Mutating a minibinder against a Rossellomorea sigma-70 region 2 protein

The target is an RNA polymerase sigma-70 region 2 domain-containing protein from Rossellomorea.

Target sequence: MIFADMESIMRKIYKYCLSLTKSACQAEDLVQETMLKAYNVKSCEPGRILTISFLYTTAKNLFIDEKRRRVTGSVLKCKLLISQRKG

Starting binder sequence: SPEERERRLKELMEEADEKLEEVRRRKRRLSPRERKLFRIYRKLRRLYNRNIDEIVERGNPEMDFLHYLIYRFRRRLQ

Folding the sequences together gives this model.
């Protein structure tokens, strides 16, 4: 049993994703990615228990990764150039 | 029936394929949002390819889950 109450779970995950992204459009994307990752985890690890807490954690991690992807590139590049300038 | 559910699932996946192919053909540069949609699509396609035969065999709960994911993604393409 992955999701006995799919509608309720999806509503809760969307509300959480909306609180993270503050955009209905981005929240829908995050929900989709979260559920895809959850399905993959269950498919690869059938004994693993998927809880609502796992879904929240998964969504938050995906959200953080997306932010890092956009920001880390610029910040890391800038810091690397400064430290390499010399001595 | 299982056969009808499988056919419908394949049709939904093909519709997504066609829509994204059309987007790629029409645009030289993809917007950040379009790039994200292609990333989601690639994950969805991999899931579908790896699991479709097993999901059809196992029945409704997993078929409904995959159907929901594809259906929601297709709505994002409009």
């Amino acid at each position: 049993m992955i999701f006995a109450d799919m509608e309720s779970i999806m509503r809760k995950i969307y509300k959480y994703c909306l609180s993270l992204t503050k955009s209905a459009c981005q929240a829908e994307d995050l929900v989709q990615e979260t559920m895809l990752k959850a399905y993959n985890v269950k498919s690869c690890e059938p004994g693993r228990i998927l809880t609502i807490s796992f879904l929240y954690t998964t969504a938050k991690n995906l959200f953080i990764d997306e932010k890092r992807r956009r920001v880390t590139g610029s910040v890391l590049k800038c810091k690397l150039l400064i430290s390499q300038r010399k001595g | 029936s299982p056969e009808e559910r499988e056919r419908r699932l394949k049709e939904l996946m093909e519709e997504a394929d066609e829509k994204l192919e059309e987007v790629r053909r029409r645009k030289r540069r993809l917007s950040p949002r379009e790039r994200k949609l292609f990333r989601i699509y690639r994950k969805l396609r991999r899931l579908y390819n790896r699991n479709i035969d097993e999901i059809v065999e196992r029945g409704n709960p997993e078929m409904d889950f995959l159907h929901y994911l594809i259906y929601r993604f297709r709505r994002r393409l409009q």

All structures and outcomes here are computed predictions, not laboratory measurements.

The first trial mutates arginine 72 to tyrosine in the binder's third helix, and predicted affinity is higher. Arg72 forms a salt bridge with the target's Glu28, whereas the tyrosine lies against Met10, Val31 and Gln32. A ring probably suits this largely nonpolar patch better than a charge. This design becomes the reference, on which further mutations are made.

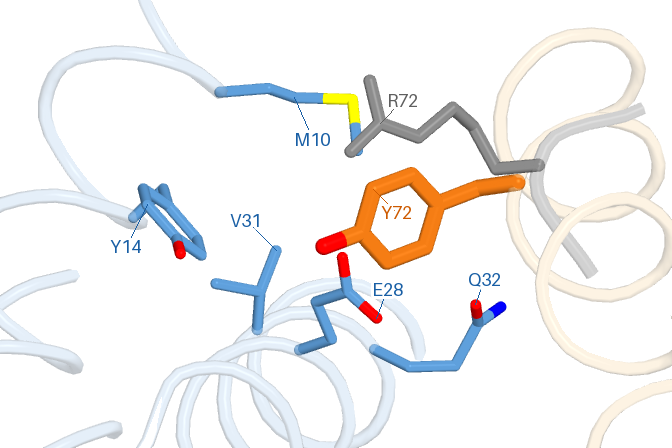
Arginine 72 (gray) to tyrosine (orange), with target Met10, Tyr14, Glu28, Val31 and Gln32 in blue. These views use one predicted model apiece and draw its polar contacts as dashes; the text follows the consensus of the predictions, so the two can differ.

Changing leucine 69 to valine, in the same helix, is predicted to impair binding severely. Leu69 nestles against the target's Met35, Leu36 and Tyr39 and makes a backbone hydrogen bond to Gln32. Valine, a carbon shorter, may not fill that space, and no reliable complex emerges. Leucine stays.

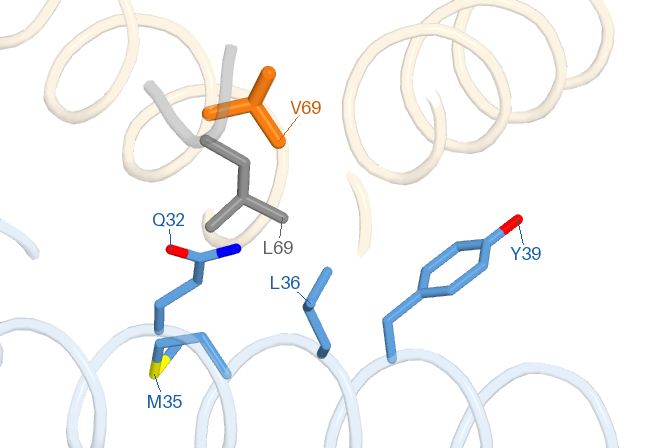
Leucine 69 to valine, with target Gln32, Met35, Leu36 and Tyr39.

Next come lysine 36 to glutamate in the second helix and leucine 66 to alanine in the third. Predicted affinity is far lower, and both are dropped. The lysine touches the target's Asp29 and pairs with its Glu66, while the leucine rests on its Tyr39. Charge repulsion or lost packing could explain why the variant has no dependable placement.

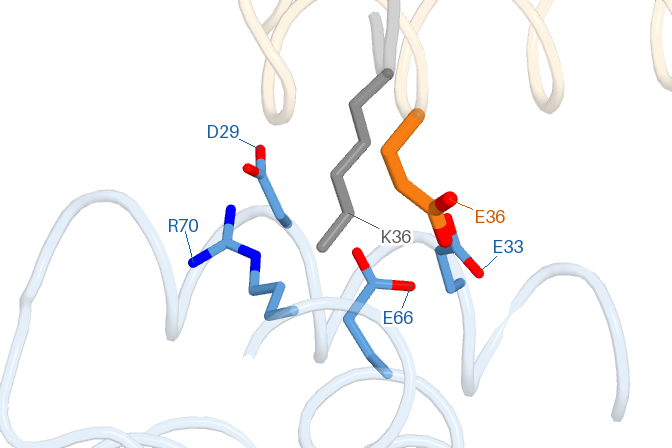
Lysine 36 to glutamate, overlaid on the earlier pose, with target Asp29, Glu33, Glu66 and Arg70.

Mutating arginine 75 to tyrosine in the third helix is predicted to be harmful. The arginine has no lasting target contact, and the tyrosine only grazes the target's Glu28. Elsewhere, binder Lys36 loses its salt bridge and binder Ile40 leaves target Asp29, but the local contacts do not explain why. The reference stands.

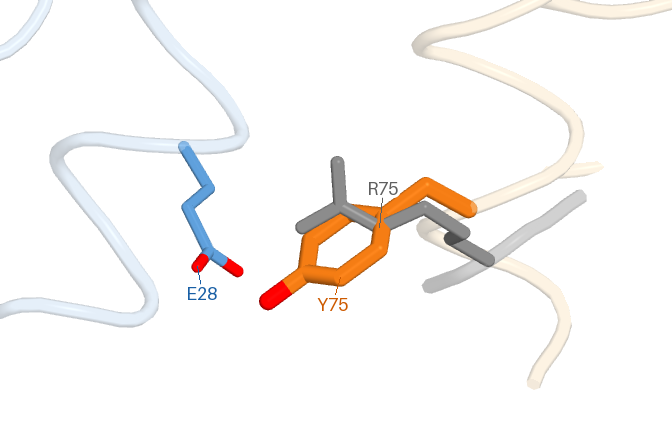
Arginine 75 to tyrosine, with target Glu28.

With neighboring arginine 76 changed to glutamate, the binder is predicted to bind much worse. Arg76 lies along the target's Glu28 and Asp29, forming a salt bridge with the latter. An acid here is probably repelled by both, and the model cannot place the variant with confidence. Arginine is retained.

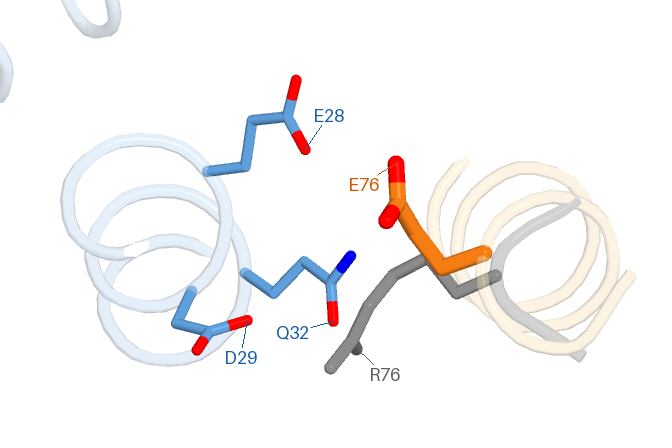
Arginine 76 to glutamate, with target Glu28, Asp29 and Gln32.

Arginine 39 to glutamate in the second helix, combined with leucine 66 to isoleucine, is predicted to diminish binding sharply. Arg39 forms salt bridges with the target's Glu33 and Glu66, though it also sits near target Arg69. Reversing its charge is a plausible cause, but isoleucine could also disturb the packing on target Tyr39. No trustworthy complex results, and neither is kept.

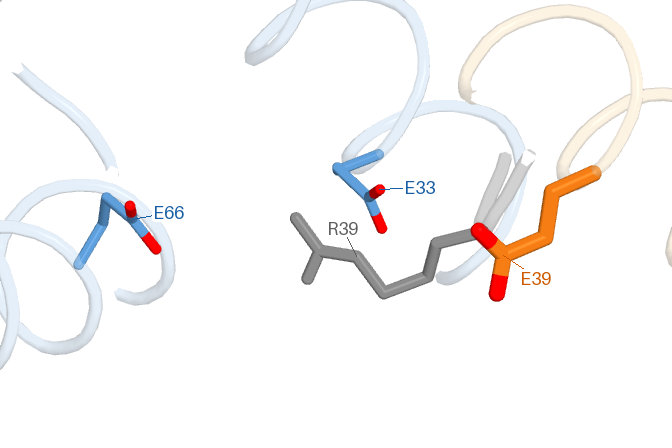
Arginine 39 to glutamate, with target Glu33 and Glu66.

The next trial pairs leucine 47 to alanine, in the second helix, with leucine 69 to histidine. Predicted affinity falls far below the reference, which stays. Leu47 covers the target's Tyr39 and Asn40, and alanine would remove most of that cover, while histidine would bring a polar ring to target Met35 and Leu36. Either might account for the lack of a convincing bound structure.

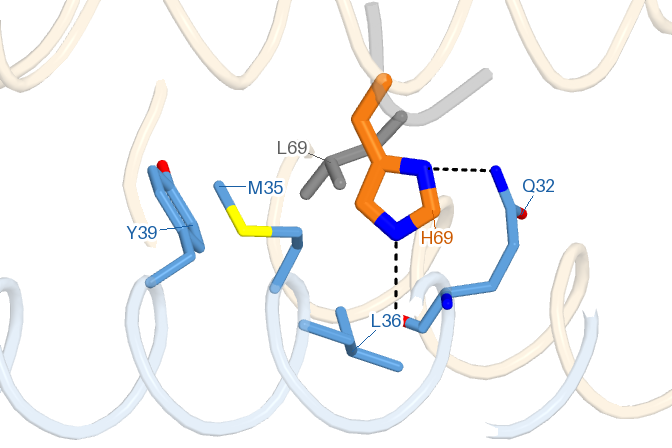
Leucine 69 to histidine, with target Gln32, Met35, Leu36 and Tyr39.

Glutamate 62 to lysine and phenylalanine 65 to leucine, both in the third helix, are together predicted to impair binding. Glu62 brushes the target's Tyr39 and Lys42, whereas the lysine meets Tyr39 and Ser43. Leucine keeps the phenylalanine's contacts with target Met6 and Tyr39 but loses Met35 and Ala38. Thinner packing or a positive charge near target Lys42 may be responsible, and both mutations are set aside.

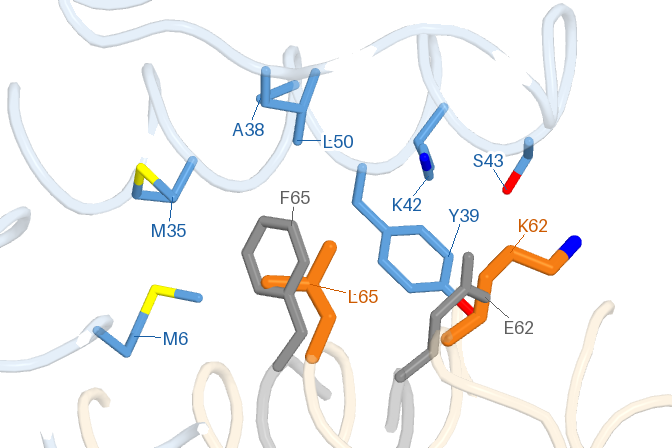
Phenylalanine 65 to leucine and glutamate 62 to lysine, with target Met6, Met35, Ala38, Tyr39, Lys42 and Ser43.

Tyrosine 68 to histidine, also in the third helix, is predicted to be harmless, with binding about unchanged. The tyrosine spans the target's Met6, Glu7 and Met10, and the smaller ring retains only Met6. The lost contacts apparently matter little, although a new one between binder Arg58 and target Pro46 may compensate. The reference keeps tyrosine.

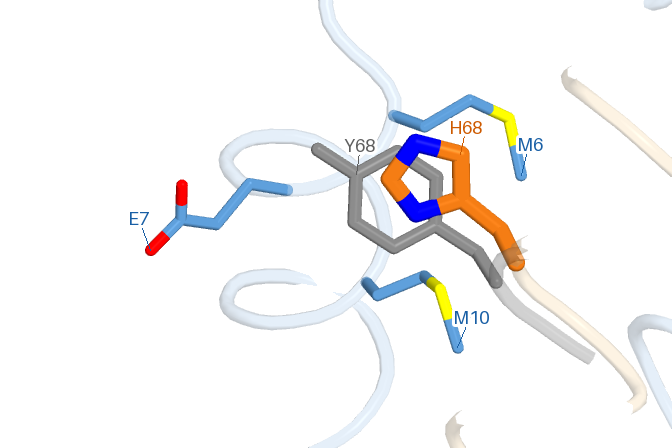
Tyrosine 68 to histidine, with target Met6, Glu7 and Met10.

When asparagine 51 to valine in the second helix accompanies leucine 69 to methionine, predicted affinity is much lower. Asn51 touches the target's Tyr39 and hydrogen bonds to its Ser43, which a valine side chain cannot do. Unbranched methionine may also fit the leucine's site poorly. The variant's position is too uncertain to separate these effects, and it is discarded.

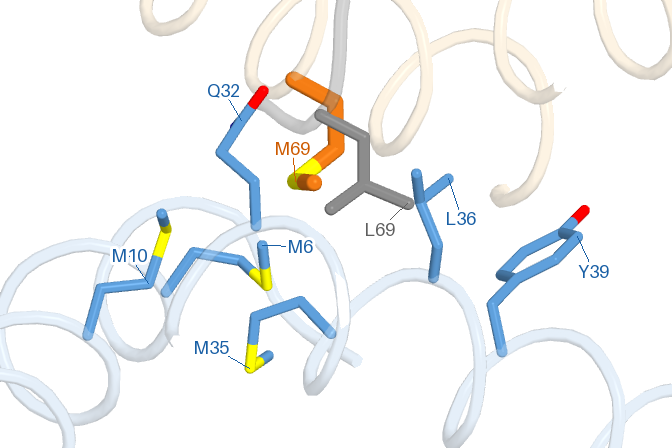
Leucine 69 to methionine, with target Met6, Met10, Gln32, Met35, Leu36 and Tyr39.

Two second-helix mutations, leucine 37 to glutamine and leucine 47 to aspartate, are predicted to be very harmful together. Leu37 hardly reaches the target's Asp29, so the likelier cause is placing a charge where Leu47 meets target Tyr39, though this trial cannot isolate it. The model finds no reliable binding mode, and both leucines remain.

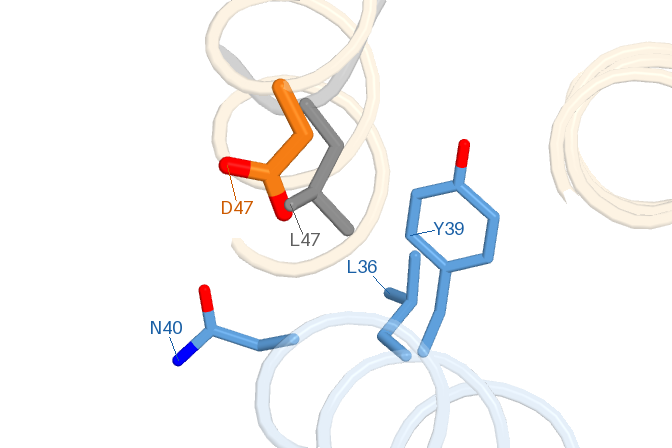
Leucine 47 to aspartate, overlaid on the earlier pose, with target Leu36, Tyr39 and Asn40.

Leucine 69 to phenylalanine is predicted to bind far worse and is not adopted. The ring is hydrophobic but may be too bulky for the space between the target's Met35, Leu36 and Tyr39, and no dependable complex appears. Taken with the valine result, this suggests a site with a narrow size preference.

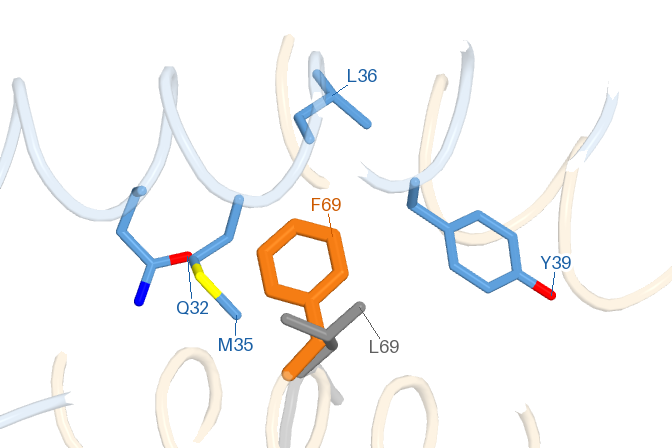
Leucine 69 to phenylalanine, with target Gln32, Met35, Leu36 and Tyr39.

Proline 61 to glutamate, near the start of the third helix, is predicted to boost binding greatly. The proline has no persistent target contact, while the glutamate lightly touches the target's Met1, Ile2, Phe3 and Lys42. Such faint contacts hardly explain the gain, but attraction to Lys42 and the favorable effect of an acid near a helix's amino end may contribute. This becomes the reference.

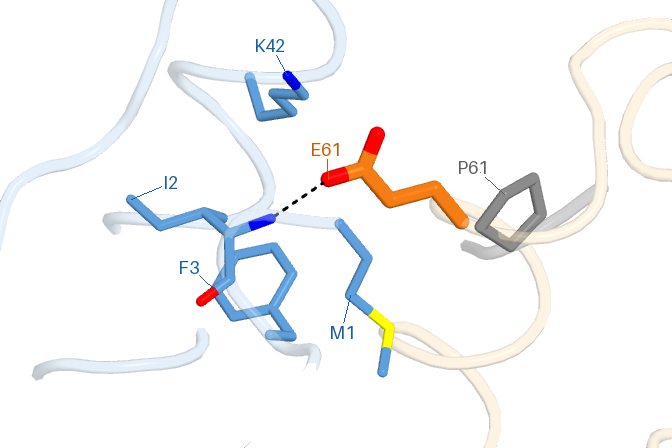
Proline 61 to glutamate, with target Met1, Ile2, Phe3 and Lys42.

For isoleucine 40 to phenylalanine in the second helix, predicted affinity is far lower. Ile40 sits against the target's Asp29, Gln32 and Glu33, while the ring meets Gln32 and Leu36. Binder Arg33 also leaves target Cys25 and Asp29 for Glu28, suggesting that the extra bulk shifts the helix. Isoleucine stays.

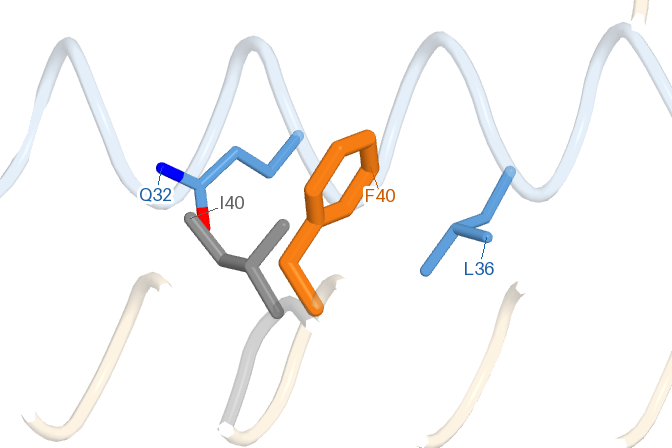
Isoleucine 40 to phenylalanine, with the old binder overlaid on the new pose, beside target Gln32 and Leu36.

Phenylalanine 65 to methionine together with leucine 69 to isoleucine is predicted to improve binding. Methionine keeps the target's Met6, Ala38 and Tyr39, gives up Phe3 and Met35, and reaches Leu50. Isoleucine, the same size as leucine, preserves its packing and its backbone hydrogen bond to target Gln32. Meanwhile binder Glu62 settles against target Tyr39 and Lys42, and binder Arg39 loses its salt bridge to target Glu33. The side chains may fit better as a pair, so neither gets sole credit. Both enter the reference.

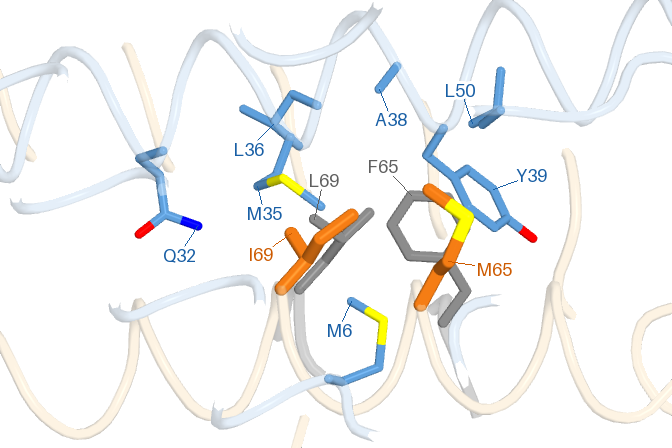
Phenylalanine 65 to methionine and leucine 69 to isoleucine, with target Met6, Gln32, Met35, Leu36, Ala38, Tyr39 and Leu50.

Glycine 59 to serine, in the loop before the third helix, plus glutamate 62 to methionine is predicted to diminish binding greatly. Gly59 makes no steady target contact but may help the loop turn, and methionine removes an acid from beside target Lys42. The complex is no longer modelled reliably, and the reference is unchanged.

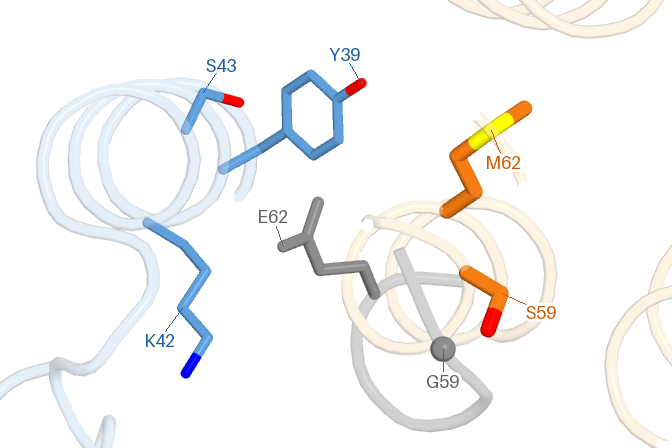
Glutamate 62 to methionine and glycine 59 to serine, with target Tyr39, Lys42 and Ser43.

On its own, glutamate 62 to methionine is predicted to bind much worse, again without a convincing complex, so the serine is not needed to explain the preceding loss. The charge near target Lys42 probably matters, which also fits the earlier lysine variant. Glutamate stays.

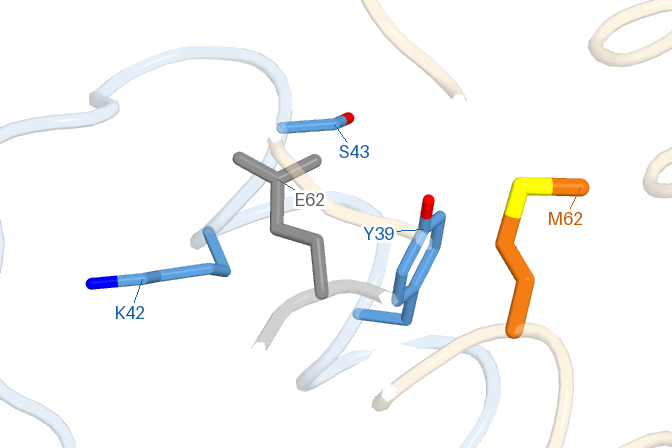
Glutamate 62 to methionine, overlaid on the earlier pose, with target Tyr39, Lys42 and Ser43.

The best design overall carries Glu61, Met65, Ile69 and Tyr72, and is predicted to bind far better than the starting binder. In its confidently modelled interface, Glu61 forms a salt bridge with target Lys42.

Final binder sequence: SPEERERRLKELMEEADEKLEEVRRRKRRLSPRERKLFRIYRKLRRLYNRNIDEIVERGNEEMDMLHYIIYYFRRRLQ

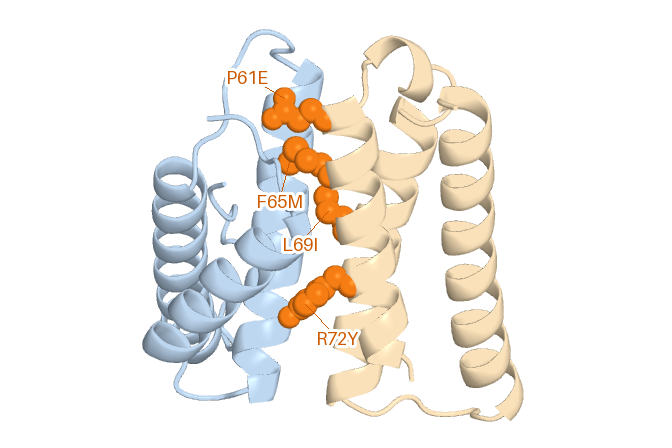
The final complex, with the target pale blue, the binder pale orange and the mutated side chains as orange spheres.

The predictions favor a closely fitted nonpolar center on the binder's second and third helices. Binder position 69 suits leucine, or isoleucine alongside Met65, against target Met35, Leu36 and Tyr39. Position 72 prefers tyrosine to arginine over target Met10 and Val31, and position 40 prefers isoleucine to a bulky ring. Binder Leu47 and Leu66 are worth preserving on target Tyr39, though they were only changed in pairs.

Around that center, the predictions favor matching charges: glutamates at binder positions 61 and 62 near target Lys42, and arginine at 76 beside target Glu28 and Asp29. They argue against valine or phenylalanine at 69, tyrosine at 75, removing the acid at 62, and adding one at 76 or, less certainly, at 36 and 39.